# Reading a nanobody interface on an acyl-carrier-protein synthase

One arginine gives this site its character: a positively charged side chain on a helix, bordered by small residues and within reach of several binder loops. It belongs to holo-[acyl-carrier-protein] synthase from Actinomycetota, an enzyme that attaches the phosphopantetheine arm to acyl carrier protein. The binder is a nanobody. Structures and binding effects alike were computed with a model; nothing here was measured.

Target sequence: MIPVAVGTDVVEVDRIRRALDRTPTLEARVFTSDEIAYCRAAREPWQRFAARWAAKEAVIKCLGGGLPGLDPHGIEVAHLADGAPTVRLSGDVRRRAEERGIERWLVSLSHERTVATATAIALAAM

Starting nanobody: QVQLQESGGGVVGPGGSLRLACAFSGRTSSLADIAWFRQTPGEERDFVAAILLRDGRTSYGDFVEGRFTITRDNAKNTVNLQMNFLKPEDTADYYCAAALISNSLGEYDYWGQGTQVTVSS

Folding the sequences together gives this model.
């Protein structure tokens, strides 16, 4: 497996909070039910939402940048058995990754009170 | 580029009903949801209702209190707002709006020209 793309994103937590407050459909538009449940289980859910948004953006950057039609809902942040974050792709996003020969993803998420960041690495077979 | 056109506005007495329609056309595969907003002169737009095009999930503004129902037509490319038990305070211009699937955080990207609803006592 070799890395073929890297993406990163940084977002302000309060920007995510305000967007979700102002646009009632945005939460369900962007985040899966499992992601929403995970985020809202935290005492401070906005940091978790912001980190997942950054991870989705990082994956999109690996797939060719801000292409119209890439659906962030199709990029689900999940956890492996050991608790490490991973992404599961679905729909058109999964199709796009397959077309590029991408077979595996590495992701890392981090957040503070005001900022969230994520990095994604796309891996392809030799 | 998406085009939105509202219809169905008009004048009705208190307790009456109206059905608004929003026809959307153009690059509609890029849309995530369709929403209705309303505005009275001198005030900010109020969120009325929205429907996600992916799965039909709906959301409503608090003032709706179960009186309005947003639906997507089976023929596609039309979203309807059934408004029942109308009150004088529902008098406003009603706007259809659409949001793109892409990574925009927040506002609706396309707006119709509006349709007037007047509830006269």
């Amino acid at each position: 497996m070799i890395p073929v793309a890297v993406g990163t994103d940084v977002v302000e937590v309060d920007r995510i909070r305000r967007a979700l407050d102002r646009t009632p459909t945005l939460e369900a538009r962007v985040f899966t039910s499992d992601e929403i449940a995970y985020c809202r289980a935290a005492r401070e859910p906005w940091q978790r939402f912001a980190a997942r948004w950054a991870a989705k953006e990082a994956v999109i950057k690996c797939l060719g940048g801000g292409l119209p039609g890439l659906d962030p809902h199709g990029i689900e942040v999940a956890h492996l058995a050991d608790g490490a974050p991973t992404v599961r792709l679905s729909g058109d996003v999964r199709r796009r990754a397959e077309e590029r020969g991408i077979e595996r993803w590495l992701v890392s998420l981090s957040h503070e009170r005001t900022v969230a960041t994520a990095t994604a690495i796309a891996l392809a077979a030799m | 580029q998406v085009q939105l056109q509202e219809s169905g506005g008009g004048v009705v007495g208190p307790g009456g009903s109206l059905r608004l329609a929003c026809a959307f056309s153009g690059r509609t595969s890029s849309l995530a949801d369709i929403a209705w907003f309303r505005q009275t002169p001198g005030e900010e737009r109020d969120f009325v209702a929205a429907i996600l095009l992916r799965d039909g999930r709906t959301s409503y503004g608090d003032f709706v209190e179960g009186r309005f129902t947003i639906t997507r037509d089976n023929a596609k490319n039309t979203v309807n707002l059934q408004m029942n038990f109308l009150k004088p305070e529902d008098t406003a211009d009603y706007y259809c709006a659409a949001a793109l699937i892409s990574n925009s955080l927040g506002e609706y990207d396309y707006w119709g020209q509006g349709t007037q609803v007047t509830v006269s006592s």

Numbering runs sequentially along each chain as shown, not by an antibody scheme.

The arginine is the target's Arg29. In the starting model, the binder's Asp33 in CDR1 formed a salt bridge with it, while Ala32 and Leu52 packed against it. Nearby, the binder's Arg54 in CDR2 hydrogen-bonded to the target's backbone. CDR3 covered a separate patch, where the binder's Leu105 packed on the target's Ile16, Ala19 and Trp53. Each design below was compared with the incumbent, the best design at that point, and replaced it only if it was predicted to bind better.

## 1. R54L

This replacement put leucine at position 54 in CDR2. The side chain of the binder's Arg54 had hydrogen-bonded to the backbone of the target's Ala28 and Arg29 and to His73, and had also packed on His73.

The outcome of R54L was a large predicted loss of binding to the target, and the starting design remained the incumbent. The model gave no trustworthy placement for Leu54, so its contacts cannot be read. A likely reason is that leucine has no polar group with which to replace those hydrogen bonds.

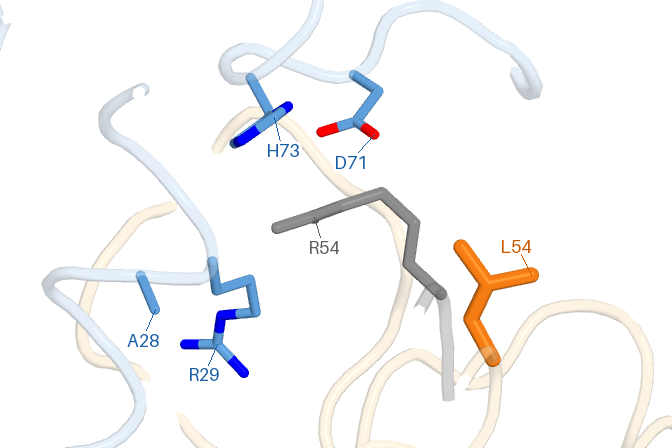
Close-up of R54L, with the old side chain in gray, the new one in orange and the target's Ala28, Arg29, Asp71 and His73 in blue. Here and below, any dashes link polar atoms that lie close in one sampled model; only those that persist from model to model count as bonds in the text.

## 2. R54K/S102T

Here lysine took the place of the same Arg54, with its hydrogen bonds to the target's Ala28, Arg29 and His73. A second replacement put threonine at Ser102 in CDR3, which had only brushed the target's Leu70.

R54K/S102T is worth a look, because it was predicted to impair binding to the target severely. The incumbent stood. Neither new side chain could be placed with confidence. Lysine keeps arginine's positive charge but offers fewer ways to hydrogen-bond, so charge alone may not be enough at position 54. The threonine could have contributed as well.

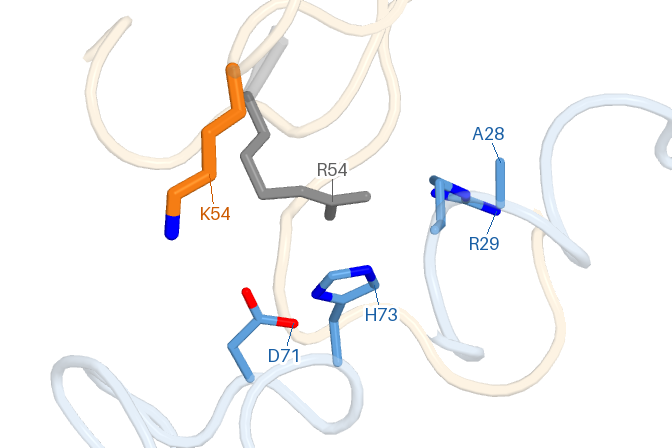
Close-up of R54K with the target's Ala28, Arg29, Asp71 and His73.

## 3. R54S/L100Y

Serine replaced Arg54, putting the same set of polar contacts at stake, and tyrosine replaced Leu100 in CDR3, which had made only slight contact with the target's Arg29.

The computed verdict on R54S/L100Y was sharply reduced binding, and the incumbent was kept. The predicted complex was too uncertain to show what either new residue touched. Serine is polar but much shorter than arginine, so it may not have reached the same partners. The pairing leaves the share due to L100Y unknown.

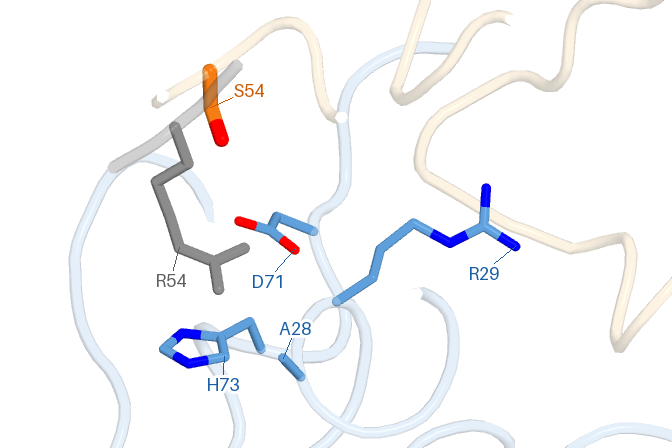
Close-up of R54S with the target's Ala28, Arg29, Asp71 and His73.

## 4. R54Y/E107G

Tyrosine replaced Arg54, again in place of the hydrogen bonds to the target's Ala28, Arg29 and His73. Glycine replaced Glu107 in CDR3, a residue with no lasting contact with the target.

Variant R54Y/E107G behaved in the model as a badly compromised binder, so the incumbent did not change. No reliable contacts emerged for either position. Tyrosine is large and can form hydrogen bonds, but it lacks arginine's positive charge, which may matter here. Glycine can also loosen a loop, so the loss cannot be pinned on position 54 alone.

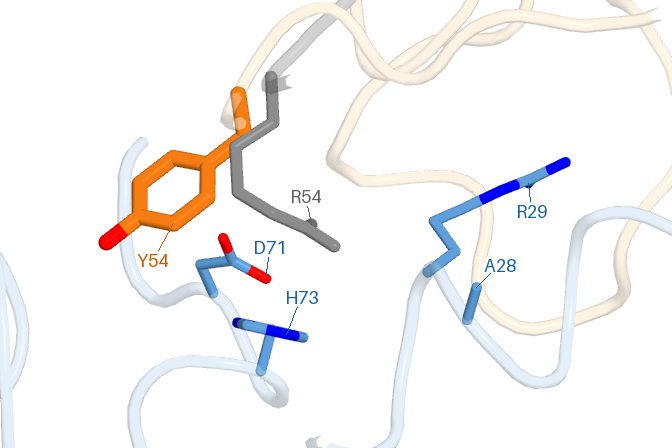
Close-up of R54Y with the target's Ala28, Arg29, Asp71 and His73.

## 5. S59R/A99M

Ser59, at the far end of CDR2, had lightly touched the target's Pro24 and Thr25; arginine replaced it. Ala99, at the start of CDR3, had lightly touched the target's Arg29; methionine replaced it.

Looking at S59R/A99M, the predicted binding verdict was strongly unfavorable, and the incumbent held its place. The model could not settle where the new side chains belonged. Both are much larger than the residues they replaced, so crowding is a plausible cause, though the pair does not reveal which one mattered.

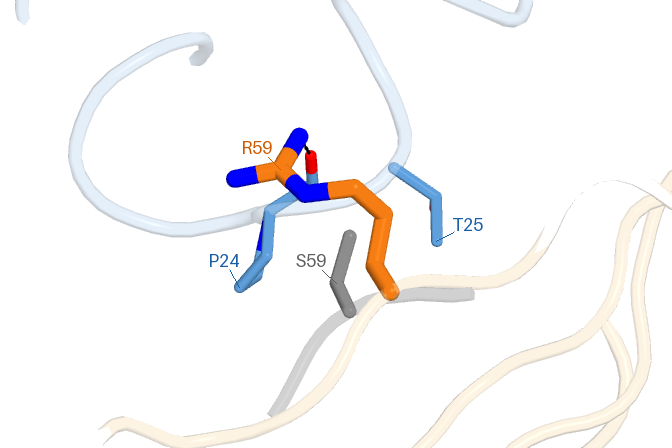
Close-up of S59R with the target's Pro24 and Thr25.

## 6. I101L

Ile101 in CDR3 had packed on the target's Asp71. Leucine, a side chain of the same size and similar greasiness, replaced it.

Engineered into the incumbent, the I101L mutation was predicted to preserve binding to the target, with no real change. It was not carried forward. Leu101 packed on the target's Gly69 as well as Asp71, and the binder's Arg54 gained a salt bridge with Asp71. The close similarity of the two side chains probably explains the even result; the extra contacts brought no predicted benefit.

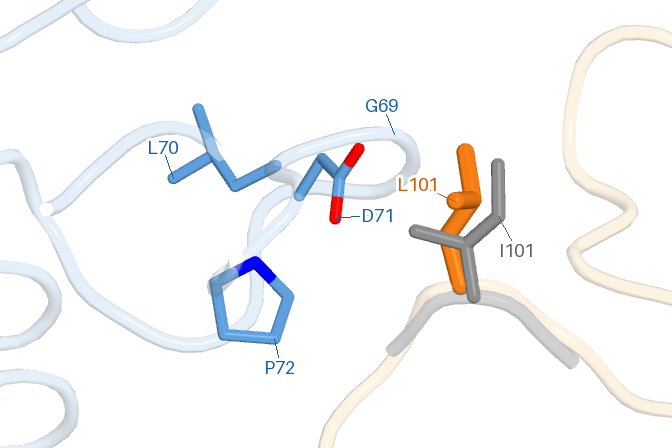
Close-up of I101L with the target's Gly69, Leu70, Asp71 and Pro72.

## 7. A99D

This design changed Ala99 alone, placing aspartate where the small side chain had grazed the target's Arg29.

The outcome of A99D was a large predicted loss of binding to the target, leaving the incumbent in place. Asp99 had no dependable position in the model. An acid near an arginine might have been expected to help, so opposite charge was evidently not sufficient. Aspartate is bulkier than alanine, and limited room at this position is one possible reason.

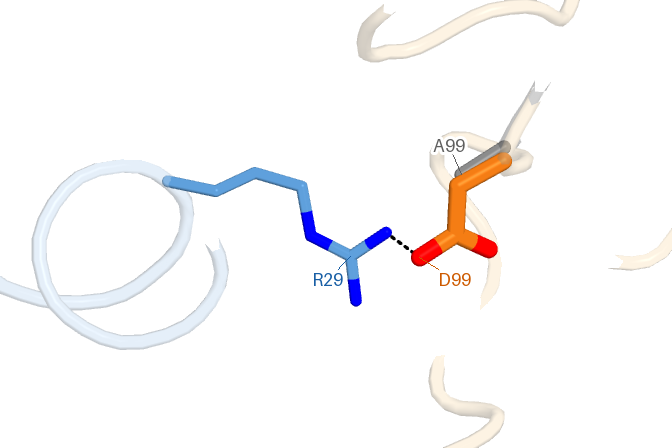
Close-up of A99D with the target's Arg29.

## 8. D33N

Asp33 in CDR1 had hydrogen-bonded to the target's Thr25 and formed the salt bridge with Arg29. Asparagine, nearly the same size but uncharged, replaced it.

D33N is worth a look, because it was predicted to impair binding to the target by a wide margin. The incumbent was retained. The contacts of Asn33 could not be resolved. Since size barely changed, the lost negative charge opposite the target's Arg29 is the likeliest explanation.

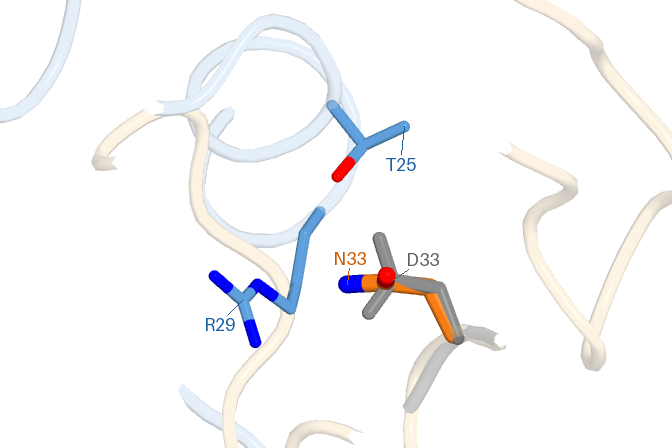
Close-up of D33N, with the variant laid onto the earlier design's pose, beside the target's Thr25 and Arg29.

## 9. R54I/S59R

Isoleucine replaced Arg54, which had supplied the hydrogen bonds to the target's Ala28, Arg29 and His73. Arginine replaced Ser59, which had skimmed the target's Pro24 and Thr25.

The computed verdict on R54I/S59R was heavily reduced binding, and the incumbent stayed. Neither residue was placed convincingly. Isoleucine, like leucine, cannot make arginine's hydrogen bonds, which probably contributed. The new arginine at position 59 may have added to the damage.

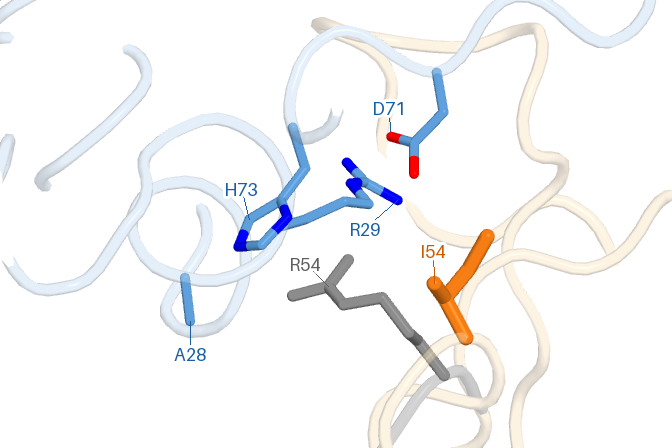
Close-up of R54I with the target's Ala28, Arg29, Asp71 and His73.

## 10. R57W/A99W

Arg57 in CDR2 had packed on the target's Ala28, and Ala99 in CDR3 had lightly met the target's Arg29. Tryptophan replaced both.

Variant R57W/A99W behaved in the model as a severely compromised binder, so the starting design was still the incumbent. The prediction offered no firm contacts for either tryptophan. Two bulky rings may simply have been too large for their surroundings, but their effects cannot be separated.

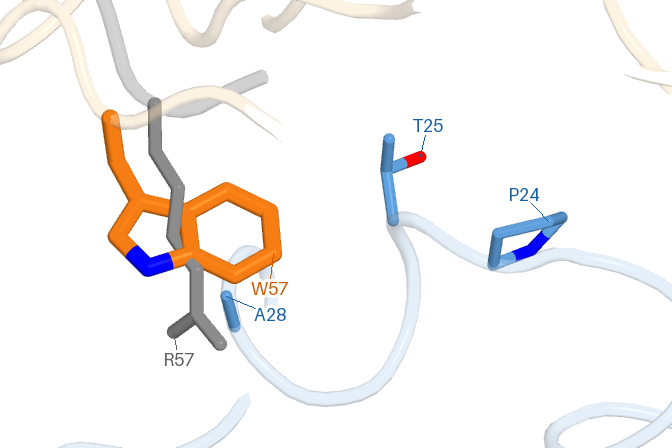
Close-up of R57W with the target's Pro24, Thr25 and Ala28.

## 11. L52I/N103L

Leu52 in CDR2 had packed on the target's Thr25, Ala28 and Arg29; isoleucine replaced it. Asn103 in CDR3 had only skimmed the target's Trp53; leucine replaced it.

Looking at L52I/N103L, the predicted binding verdict was favorable, and this design became the new incumbent. Ile52 kept its packing on the target's Thr25 and Ala28 but not on Arg29. Leu103 packed on Val30, Trp53, Lys56, Glu57, Ile60 and Pro72, and the binder's Arg54 gained a salt bridge with the target's Asp71. Exchanging polar asparagine for greasy leucine beside these largely nonpolar surfaces probably helped, though L52I was not tested separately.

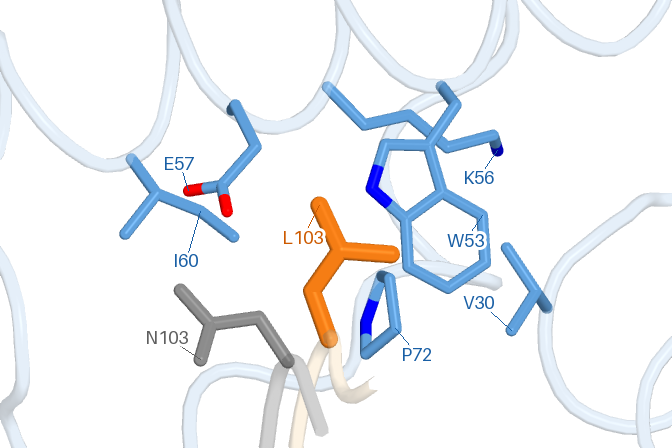
Close-up of N103L with the target's Val30, Trp53, Lys56, Glu57, Ile60 and Pro72.

## 12. R57H

Histidine replaced Arg57 in CDR2, which had packed on the target's Ala28.

Engineered into the incumbent, the R57H mutation was predicted to tighten binding to the target, and it was carried forward. His57 itself showed no lasting contact. Nearby, the binder's Ile52 gained packing on the target's Arg29 and lost it on Thr25. These contacts do not explain the gain.

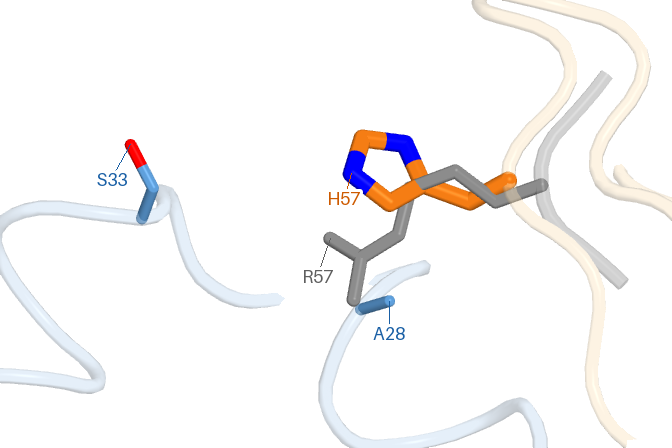
Close-up of R57H with the target's Ala28 and Ser33.

## 13. S59A/D109Q

Alanine replaced Ser59 in CDR2, which had lightly touched the target's Pro24 and Thr25. Glutamine replaced Asp109, late in CDR3, which had no stable contact with the target.

The outcome of S59A/D109Q was a predicted gain in binding to the target, and both replacements joined the incumbent. Ala59 now packed on the target's Pro24, Gln109 still touched nothing consistently, and the binder's Ile52 regained its packing on Thr25. Removing serine's hydroxyl may suit the nonpolar proline, but D109Q cannot be ruled out as a contributor.

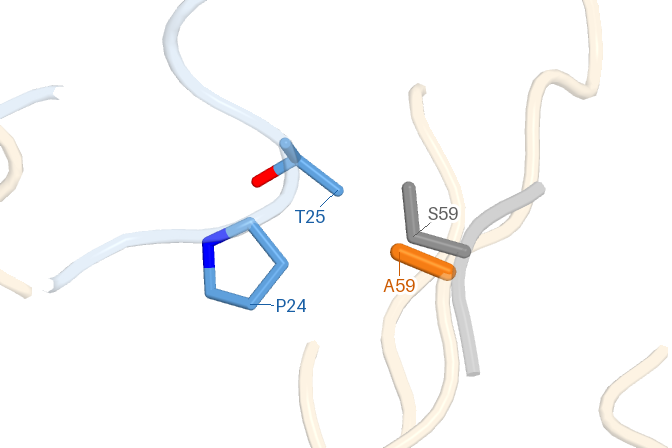
Close-up of S59A with the target's Pro24 and Thr25.

## 14. S102G/L105Y

Both replacements fell in CDR3. Ser102, which had brushed the target's Leu70 and Pro72, became glycine. Leu105 became tyrosine; in the incumbent it had packed on the target's Ala19 and Trp53, while its backbone hydrogen-bonded to Arg22.

S102G/L105Y is worth a look, because it was predicted to improve binding to the target, and it became the incumbent. Tyr105 kept the earlier contacts and added packing on the target's Val11, Arg15 and Ile16. Gly102 still made only light contact. Elsewhere, the binder's Asp33 gained packing on Arg29 and Tyr108 gained packing on Thr23, while Leu103 lost Ile60. Tyrosine's larger aromatic side chain probably covered more of the pocket, though the glycine may have played a part.

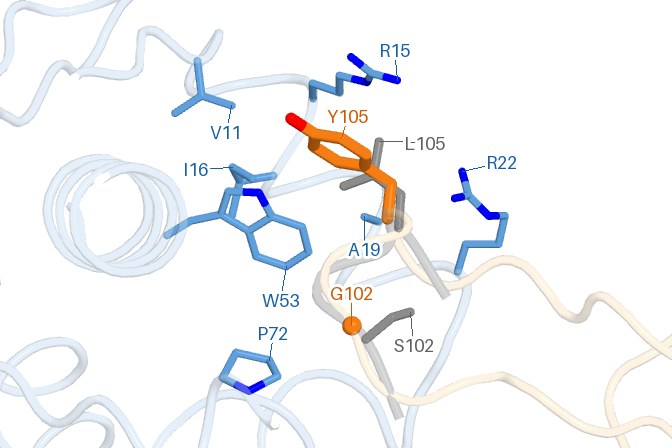
Close-up of L105Y and S102G with the target's Val11, Arg15, Ile16, Ala19, Arg22, Trp53 and Pro72.

## 15. D33F/G106P

Phenylalanine replaced Asp33 in CDR1, which had hydrogen-bonded to the target's Thr25 and both packed on and formed a salt bridge with Arg29. Proline replaced Gly106 in CDR3, whose backbone had hydrogen-bonded to the target's Thr23.

The computed verdict on D33F/G106P was greatly reduced binding, and the incumbent was unchanged. The new contacts were too uncertain to interpret. Phenylalanine, like asparagine, lacks the negative charge that had faced the target's Arg29, a likely part of the loss. The proline's share is unknown.

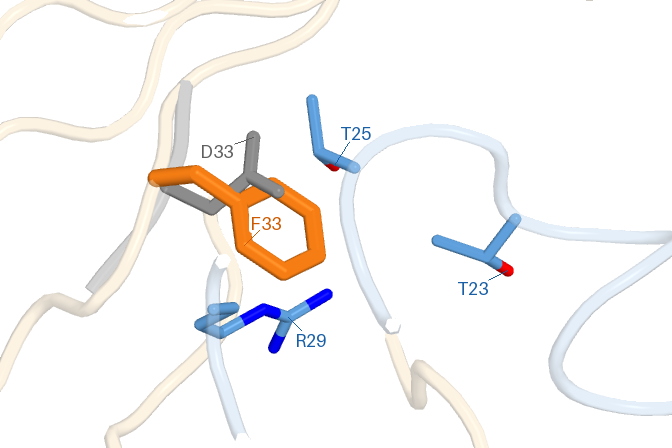
Close-up of D33F, with the variant laid onto the earlier design's pose, beside the target's Thr23, Thr25 and Arg29.

## The final design

The best design overall was the one reached with S102G/L105Y. It carried L52I, R57H, S59A, S102G, N103L, L105Y and D109Q, and was predicted to bind far better than the starting nanobody.

Final nanobody: QVQLQESGGGVVGPGGSLRLACAFSGRTSSLADIAWFRQTPGEERDFVAAIILRDGHTAYGDFVEGRFTITRDNAKNTVNLQMNFLKPEDTADYYCAAALIGLSYGEYQYWGQGTQVTVSS

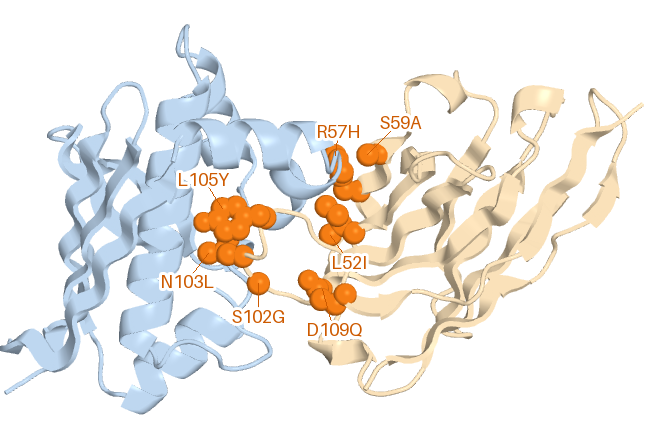
The whole final complex, with the target in pale blue, the binder in pale orange and the side chains that differ from the start as orange spheres.

## What this target wants from a binder

The predictions favor two charged anchors. At binder position 33, they favor aspartate facing the target's Arg29: asparagine alone brought a large loss, and phenylalanine failed in a pair. At position 54, they favor arginine, which in the final model hydrogen-bonded to the target's Ala28 and Arg29 backbone and to His73, and formed a salt bridge with Asp71. Leucine failed there alone; lysine, serine, tyrosine and isoleucine failed alongside other changes.

CDR3 appears to need nonpolar and aromatic cover. Leucine at 103 and tyrosine at 105 built broad contacts around the target's Trp53, although each arrived with a partner replacement. At 101, isoleucine and leucine looked interchangeable.

Small side chains seem to suit the edges. Alanine is favored at 99, where aspartate failed alone and methionine and tryptophan failed in pairs. Alanine at 59 came with a gain, whereas arginine there appeared only in failing pairs. Histidine at 57 helped on its own, for reasons the contacts leave open, while tryptophan failed in company. Glycine at 106 is best left alone, since its backbone meets the target's Thr23, but the case against proline rests on one paired design.

The predictions therefore advise against removing the charges at 33 and 54, or adding bulk at 99. Whether any of these nanobodies truly binds remains unknown.